# An antibody Fv against ribosomal protein eL20

The target is large ribosomal subunit protein eL20 from Candidatus Nanopusillus sp.

Target sequence: MDKKVFRIKGVIVKRKLLRPKIKKEGLPTYRRVVITFERELVAVNEKDALEKIYSLYGGIHRVKRFQIKIKEIKEVPIEEVKDLQLKKFLLAIQNGEI

Starting Fv, numbered sequentially along each chain: VH: QVQLVQSGAEVKKPGSSVKVSCKASGGSISEFLISWVRQAPGQGLEWMGWIFRFFIIDNYAQKFQGRVIITADESSNTAYMELNSLKSEDTAVYYCAKLKDKDEGDKNPYAFSGLAIWGQGTMVTVSS VL: DIVLTQTPLSLPVSLGDQASISCRSSQSLVSKSGKNRLHWYLQKPGQSPKLLIYKASNRFSGVPDRFSGSGSGTDFTLKISRVEAEDLGVYFCSQNIRGPLITFGAGTKLELK

The predicted pose of the binder on its target:
């Protein structure tokens, strides 16, 4: 199976409740919070990589798919992988250690 | 100590699907490399695939590619194996198993070897 | 494809006998780090398999020292110095030299004469 490493960069756009002032009648106040992410993961193609990103952030961070904005997706060779834990795991596979 | 507890026996008709669960205790399922292995009555062991949720990686034996879906849910600490389009030949005991962690002294933290912890098995019977 | 051939397929013994089980691989199981990627399991009747020996010669935790593994490359042997009743069952070898792919031998049934 032709699995590849993809590096995905993007942002998650959230709304954070600001603490409303006590003793005043008023609506809750929210502000826009933008969280950048960069993640390396294994997938067979870009569509597969994106589905893994959506599942990761939707499941753990309770973010809706429209809140996740993909800025870049790029295939990277193992020697260029920045995630050292992932790189060590992939090398273990290549070396027959798993 | 790590334990894997599987869902109960199932009887299925040909053409249907089965989803077997494998609940982990004594550690996080996301940090385990979990394999699924089956054994038809009176037969040997057959590897189906594995999942390593930590890196969001799964892999399937070619025989099962397209019919098997292996997943893990971190919130319930449970791995799942779903086998679709069941045939009578799929009648077997299905096991989940965790790879042994590296030996002390191994420099690579992912130098796993051998299936050290096994679930109790789940009998799936496919009959017409 | 890596094929593991176990011999014998059935091994009748008396309690107290020495037993020897062979596993031969169609290809070398030596990894880049020099480790033999060959493992042994025992499946007792009605139970899940249990790991006995990993990387050809290392006893897993809790495995009695009457079990020993040896061999390298393509030829591997599991020996039981004195068979006890709890050792009866089916022994499987397995390999994982090609990354995540695991294959098993057909098994050797250790049974009473």
């Amino acid at each position: 199976m032709d699995k590849k490493v993809f590096r995905i960069k993007g942002v998650i756009v959230k709304r954070k409740l600001l603490r409303p002032k006590i003793k005043k009648e008023g609506l809750p106040t929210y502000r826009r919070v933008v969280i950048t992410f960069e993640r390396e993961l294994v997938a067979v193609n870009e569509k597969d990589a994106l589905e893994k990103i959506y599942s990761l952030y939707g499941g753990i961070h309770r973010v809706k798919r429209f809140q996740i904005k993909i800025k870049e997706i790029k295939e990277v060779p193992i020697e260029e992988v920045k995630d050292l834990q992932l790189k060590k795991f992939l090398l273990a596979i290549q070396n027959g250690e798993i | 100590q790590v334990q894997l507890v599987q869902s109960g026996a199932e009887v299925k008709k040909p053409g249907s699907s089965v989803k077997v669960s494998c609940k982990a205790s004594g550690g996080s399922i996301s940090e385990f490399l979990i394999s699924w292995v089956r054994q038809a009555p009176g037969q040997g062991l057959e590897w189906m695939g594995w999942i390593f949720r930590f890196f969001i990686i799964d892999n399937y034996a070619q025989k099962f590619q397209g019919r098997v879906i292996i997943t893990a849910d971190e919130s319930s600490n449970t791995a799942y194996m779903e086998l679709n389009s069941l045939k009578s030949e799929d009648t077997a005991v299905y096991y989940c198993a965790k790879l042994k962690d590296k030996d002390e002294g191994d420099k690579n933290p992912y130098a796993f070897s051998g299936l050290a912890i096994w679930g109790q098995g789940t009998m799936v019977t496919v009959s017409s | 494809d890596i094929v593991l051939t176990q011999t014998p397929l059935s091994l009748p013994v008396s309690l107290g006998d020495q037993a020897s089980i062979s596993c031969r691989s169609s290809q070398s199981l030596v990894s880049k780090s020099g480790k033999n990627r060959l493992h042994w399991y025992l499946q007792k009747p009605g139970q899940s398999p249990k790991l006995l020996i990993y990387k050809a010669s290392n006893r897993f935790s809790g495995v009695p020292d009457r079990f020993s593994g040896s061999g390298s490359g393509t030829d591997f042997t599991l020996k039981i110095s004195r068979v006890e009743a709890e050792d009866l069952g089916v022994y499987f070898c397995s390999q994982n030299i090609r990354g995540p792919l695991i294959t098993f031998g057909a098994g050797t049934k250790l049974e009473l004469k």

Every structure and binding outcome here is a prediction, with no affinity measurement behind it.

## CDR-H2 and the light-chain loops

Round 1 makes heavy-chain I56L/light-chain R37Q, and predicted binding is improved. Heavy-chain Leu56 keeps the backbone hydrogen bond to target Lys52 and still rests against the target's own Leu56. Light-chain Gln37 gives up arginine's hydrogen bonds to the backbone of target Gly96 and Glu97 but stays beside them, while light-chain Ile97 gains contact with Gly96. Those bonds appear dispensable, and this pair becomes the current lead.

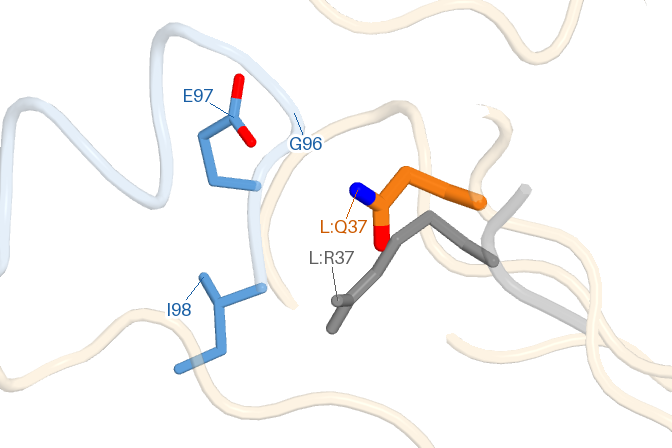
Light-chain R37Q by target Gly96, Glu97 and Ile98, with the old side chain gray, the new one orange and target residues blue. The close-ups each come from a single predicted structure, whose polar contacts are dashed; a bond that most other predictions lack is treated as absent in the text.

In round 2, light-chain S33H/P100G leaves predicted binding essentially unchanged. Histidine, like serine, hydrogen-bonds to target Glu97, though neighboring light-chain Ser31 loses its contacts. Glycine only grazes the target, as proline did. We keep the current lead.

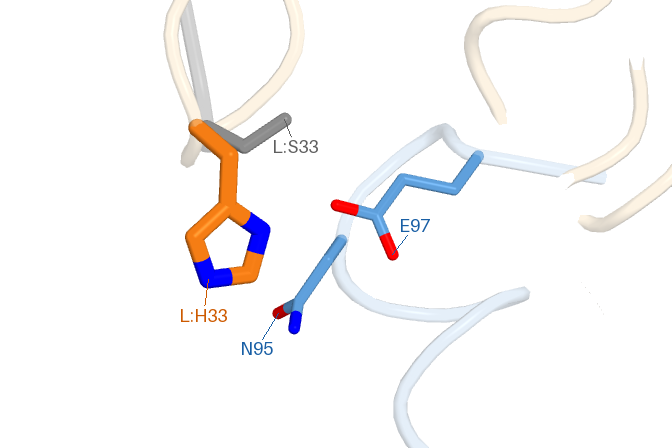
Light-chain S33H near target Asn95 and Glu97.

Round 3, heavy-chain I57M/light-chain P100A, is favored by the calculation. Methionine retains isoleucine's contacts with target Val42 and Phe89 and also reaches Leu90, while alanine settles against target Ile98. A flexible, unbranched side chain may fit this hydrophobic patch more easily. We carry both mutations forward.

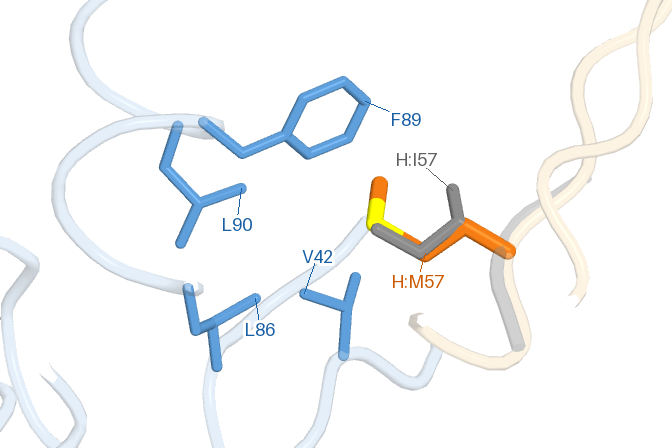
Heavy-chain I57M among target Val42, Leu86, Phe89 and Leu90.

## Around target Ile98 and Phe89

With heavy-chain F112R/light-chain L101R in round 4, predicted binding is improved. Heavy-chain Arg112 trades phenylalanine's packing on target Ile98 for a main-chain hydrogen bond with Glu97, and light-chain Gly99 now pairs with the backbone of Ile98. Light-chain position 101 has no lasting contact before or after. The gain may come from this backbone pairing, and the double mutant becomes the current lead.

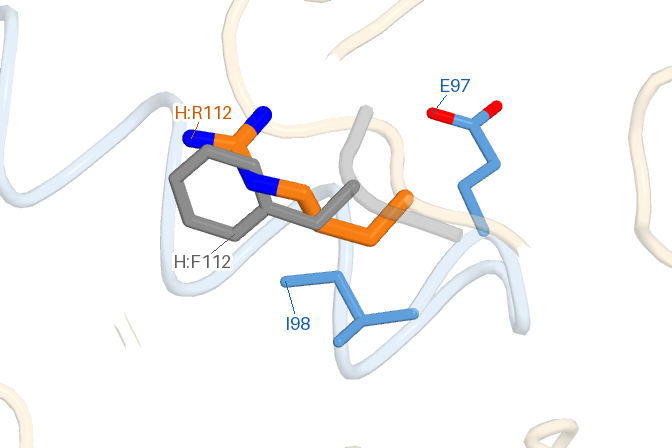
Heavy-chain F112R beside target Glu97 and Ile98.

Round 5 tries heavy-chain M57K/light-chain G99Y, and predicted binding is sharply reduced. No reliable complex emerges, so we can only infer why. Lysine would bring a charge to target Val42 and Phe89, and tyrosine would add bulk where glycine approaches the target backbone.

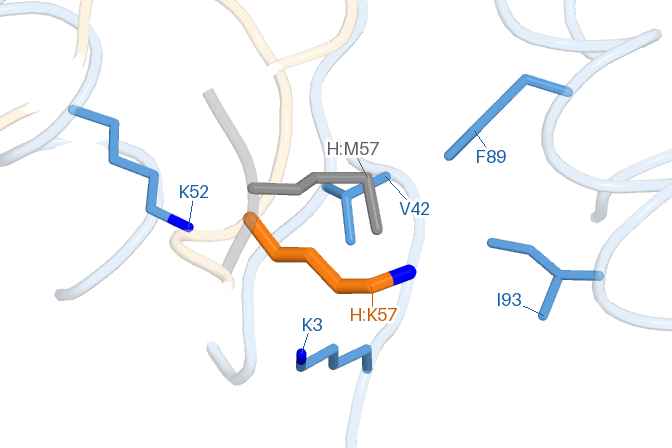
Heavy-chain M57K with target Lys3, Val42, Lys52, Phe89 and Ile93.

The calculation strongly disfavors round 6, heavy-chain F52E/light-chain I97T. Glutamate still lies against target Phe89, but a carboxylate is probably a poor replacement for an aromatic ring there. Threonine only brushes target Gly96, where isoleucine packed, and heavy-chain Leu33 loses Phe89.

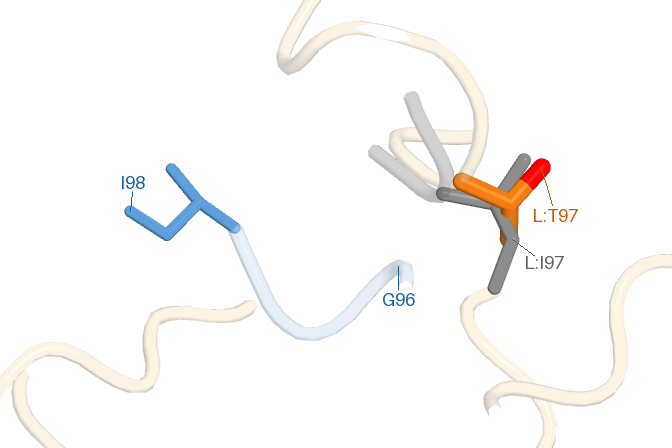
Light-chain I97T near target Gly96 and Ile98.

Round 7 brings heavy-chain M57I/N108I, and predicted binding is reduced. Isoleucine at 57 still meets target Val42 and Phe89. At 108, asparagine's hydrogen bond to the backbone of target Lys88 and its contact with Ala92 give way to packing on Glu97. The backbone bond from light-chain Gly99 also disappears.

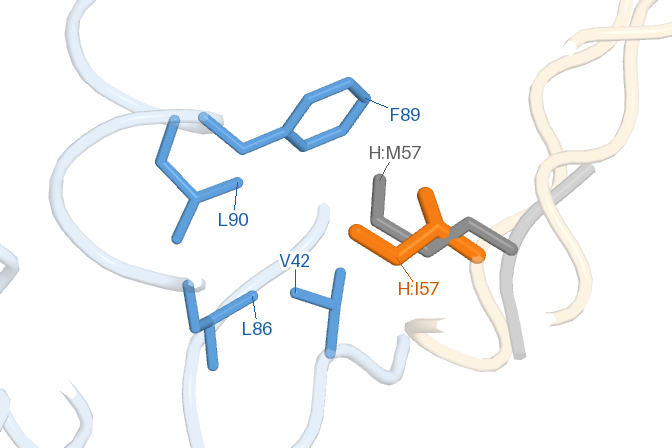
Heavy-chain M57I with target Val42, Leu86, Phe89 and Leu90.

Heavy-chain M57I/light-chain Q37R, in round 8, is disfavored by the calculation. Arginine recovers its hydrogen bonds to the backbone of target Gly96 and Glu97, yet light-chain Gly99 again loses its bond to Ile98. Because this round and the previous one share M57I, methionine may help maintain that pairing indirectly, although it is never changed alone.

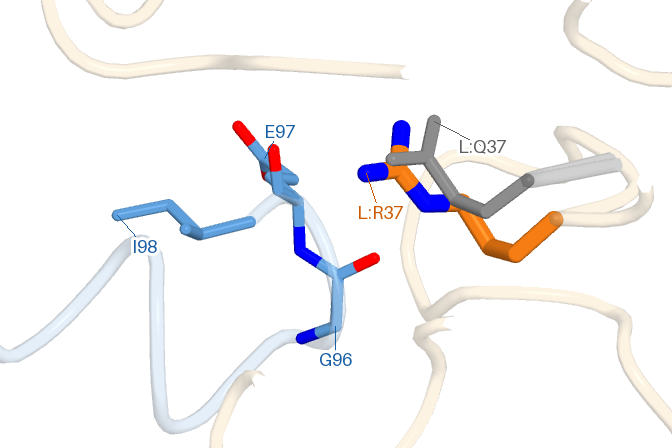
Light-chain Q37R facing target Gly96, Glu97 and Ile98.

For round 9, light-chain G99Y/A100Y, predicted binding is reduced. In the current lead, both small residues hydrogen-bond through their backbones to target Ile98, and neither tyrosine does. Tyr99 instead touches target Met1, while Tyr100 finds no stable partner. The loop seems to have little room for rings.

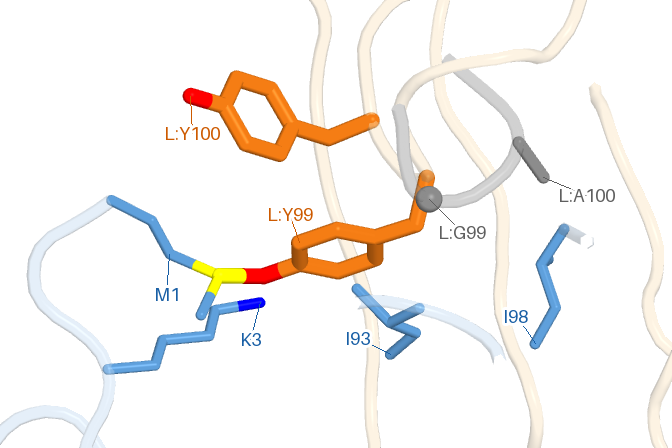
Light-chain G99Y/A100Y with target Met1, Lys3, Ile93 and Ile98.

## The target helix from Gln85 to Ala92

Round 10 pairs heavy-chain F55L/light-chain G99Y and is disfavored by the calculation. Leucine covers the same target residues as phenylalanine, namely Gln85, Leu86 and Phe89. Tyrosine again forfeits the backbone bond to Ile98, this time leaning on target Ile93, and heavy-chain Leu56 loses its bond to Lys52. We cannot separate leucine's effect from these losses.

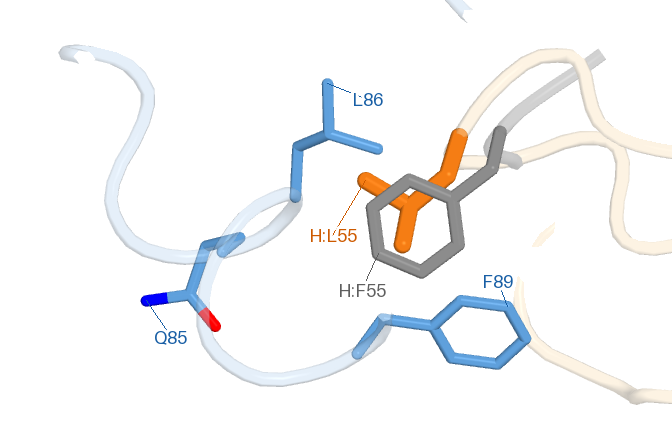
Heavy-chain F55L against target Gln85, Leu86 and Phe89.

Predicted binding is greatly reduced in round 11, with heavy-chain M57L/N108W. The model cannot place this variant with confidence. Tryptophan may be too large for asparagine's spot beside target Lys88 and Ala92, though the branched leucine at 57 could contribute.

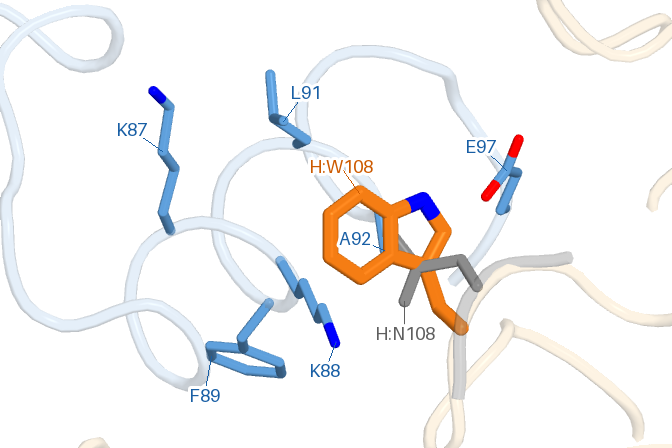
Heavy-chain N108W laid onto the earlier design's pose, near target Lys88, Leu91, Ala92 and Glu97.

Round 12 is heavy-chain N108D/light-chain A100L, and predicted binding is reduced. Aspartate resembles asparagine in size but lacks its hydrogen-bond donor, which probably explains the lost bond to the Lys88 backbone. Heavy-chain Tyr110 also lets go of target Gln85. Leucine touches target Ile98 without alanine's backbone bond.

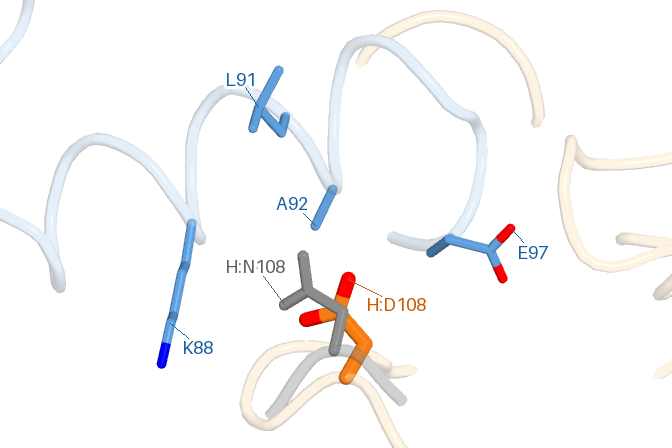
Heavy-chain N108D beside target Lys88, Leu91, Ala92 and Glu97.

In round 13, heavy-chain L33Y/N108W is strongly disfavored by the calculation. Once more, a variant with Trp108 yields no trustworthy pose, which strengthens our suspicion about its bulk. Tyrosine might also crowd target Phe89, where leucine packed.

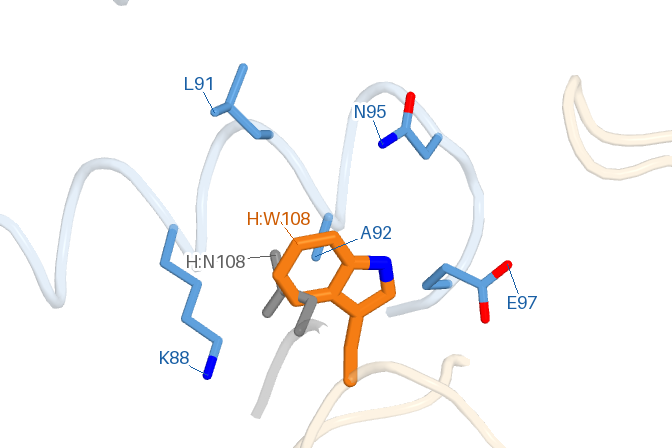
Heavy-chain N108W near target Lys88, Leu91, Ala92, Asn95 and Glu97.

## The heavy-chain loops

With heavy-chain L33H/L56N, round 14 sees predicted binding reduced. Histidine at 33 contacts target Ile98 instead of Phe89. Asparagine at 56 loses both the backbone bond to target Lys52 and the packing on target Leu56. These polar replacements plausibly leave hydrophobic surface less well covered.

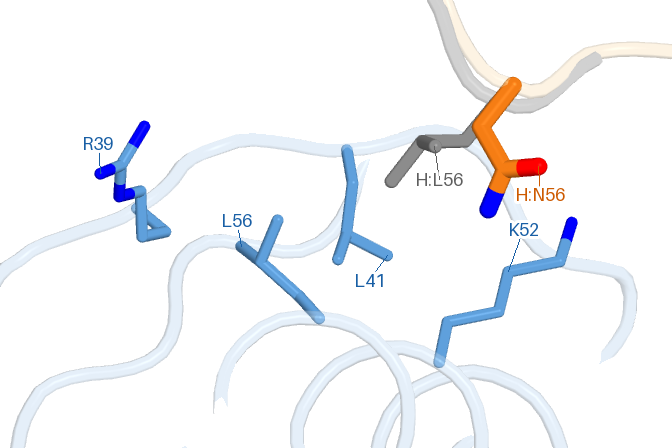
Heavy-chain L56N near target Arg39, Leu41, Lys52 and Leu56.

Round 15, heavy-chain F55W/Y110H, leaves predicted binding much reduced. Tryptophan keeps phenylalanine's partners. Histidine, like tyrosine, hydrogen-bonds to target Gln85 and touches Lys88 and Phe89, and it adds a bond to the Gln85 backbone. Light-chain Gly99 loses its pairing with Ile98, but the contacts hardly explain so large a drop.

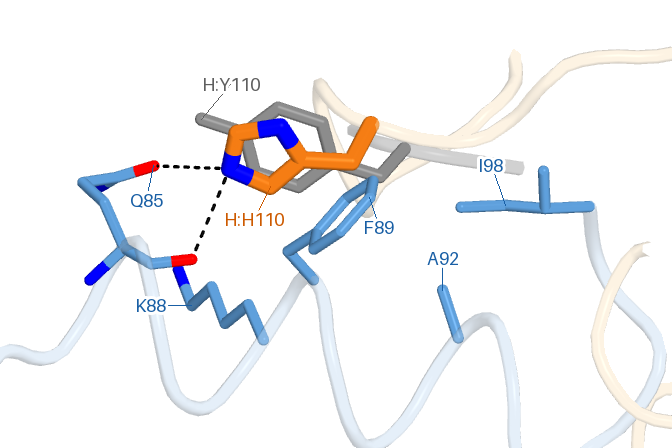
Heavy-chain Y110H with target Gln85, Lys88, Phe89, Ala92 and Ile98.

Heavy-chain F54W/F55Y is strongly disfavored by the calculation in round 16. Position 54 goes from grazing target Arg39 to having no persistent contact. Tyr55 keeps phenylalanine's packing and adds a hydrogen bond to the backbone of target Leu86, while heavy-chain Leu33 loses Phe89. The size of the penalty is not evident from these contacts.

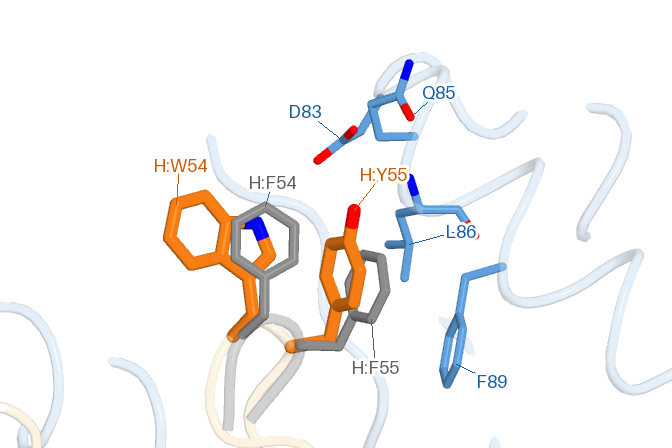
Heavy-chain F54W/F55Y near target Asp83, Gln85, Leu86 and Phe89.

Round 17 tests heavy-chain N108K/light-chain A100L, and predicted binding is reduced. Lysine holds neither of asparagine's partners, target Lys88 and Ala92. Leucine trades alanine's backbone bond for packing on target Ile93 and Ile98. Heavy-chain Tyr110 loses Gln85 and heavy-chain Arg112 loses Glu97, so the disturbance seems to spread along CDR-H3.

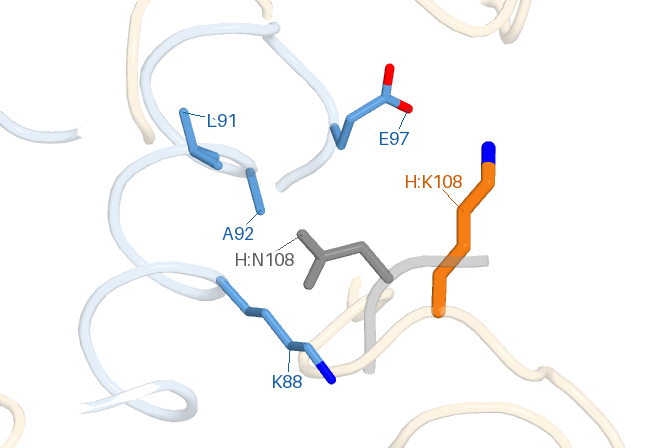
Heavy-chain N108K near target Lys88, Leu91, Ala92 and Glu97.

## The whole interface

The best design is the lead from round 4, carrying heavy-chain I56L/I57M/F112R and light-chain R37Q/P100A/L101R. Its predicted binding is greatly improved over the start, and its interface is modelled with confidence.

Its sequence is: VH: QVQLVQSGAEVKKPGSSVKVSCKASGGSISEFLISWVRQAPGQGLEWMGWIFRFFLMDNYAQKFQGRVIITADESSNTAYMELNSLKSEDTAVYYCAKLKDKDEGDKNPYARSGLAIWGQGTMVTVSS VL: DIVLTQTPLSLPVSLGDQASISCRSSQSLVSKSGKNQLHWYLQKPGQSPKLLIYKASNRFSGVPDRFSGSGSGTDFTLKISRVEAEDLGVYFCSQNIRGARITFGAGTKLELK

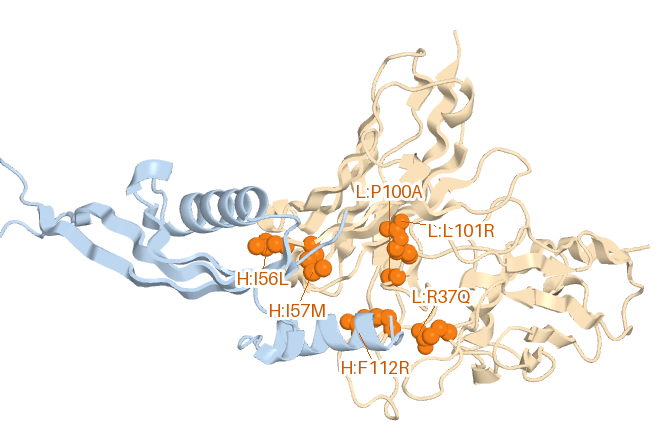
The final complex, with the target pale blue, the binder pale orange and side chains that differ from the start as orange spheres.

So what does this target want? The mutations all came in pairs, so preferences at single positions remain inferences.

Around target Phe89, the predictions favor a hydrophobic cradle of heavy-chain Leu33, Phe52, Phe55, Met57 and Tyr110, with heavy-chain Leu56 covering target Leu56 nearby. Along the same helix as Phe89, they favor a compact, neutral hydrogen-bond donor at heavy-chain 108, where asparagine reaches the backbone of target Lys88. Every variant replacing it is disfavored.

At the target's tail, the predictions favor main-chain pairing. Small light-chain Gly99 and Ala100 meet Ile98, heavy-chain Arg112 meets Glu97, and light-chain Gln37 and Ile97 pack alongside.

The calculations argue against charges near Phe89, bulky residues at heavy-chain 108 or light-chain 99 and 100, and larger rings at heavy-chain 55. They also caution against chasing an extra hydrogen bond, since several variants gain one while predicted binding is reduced.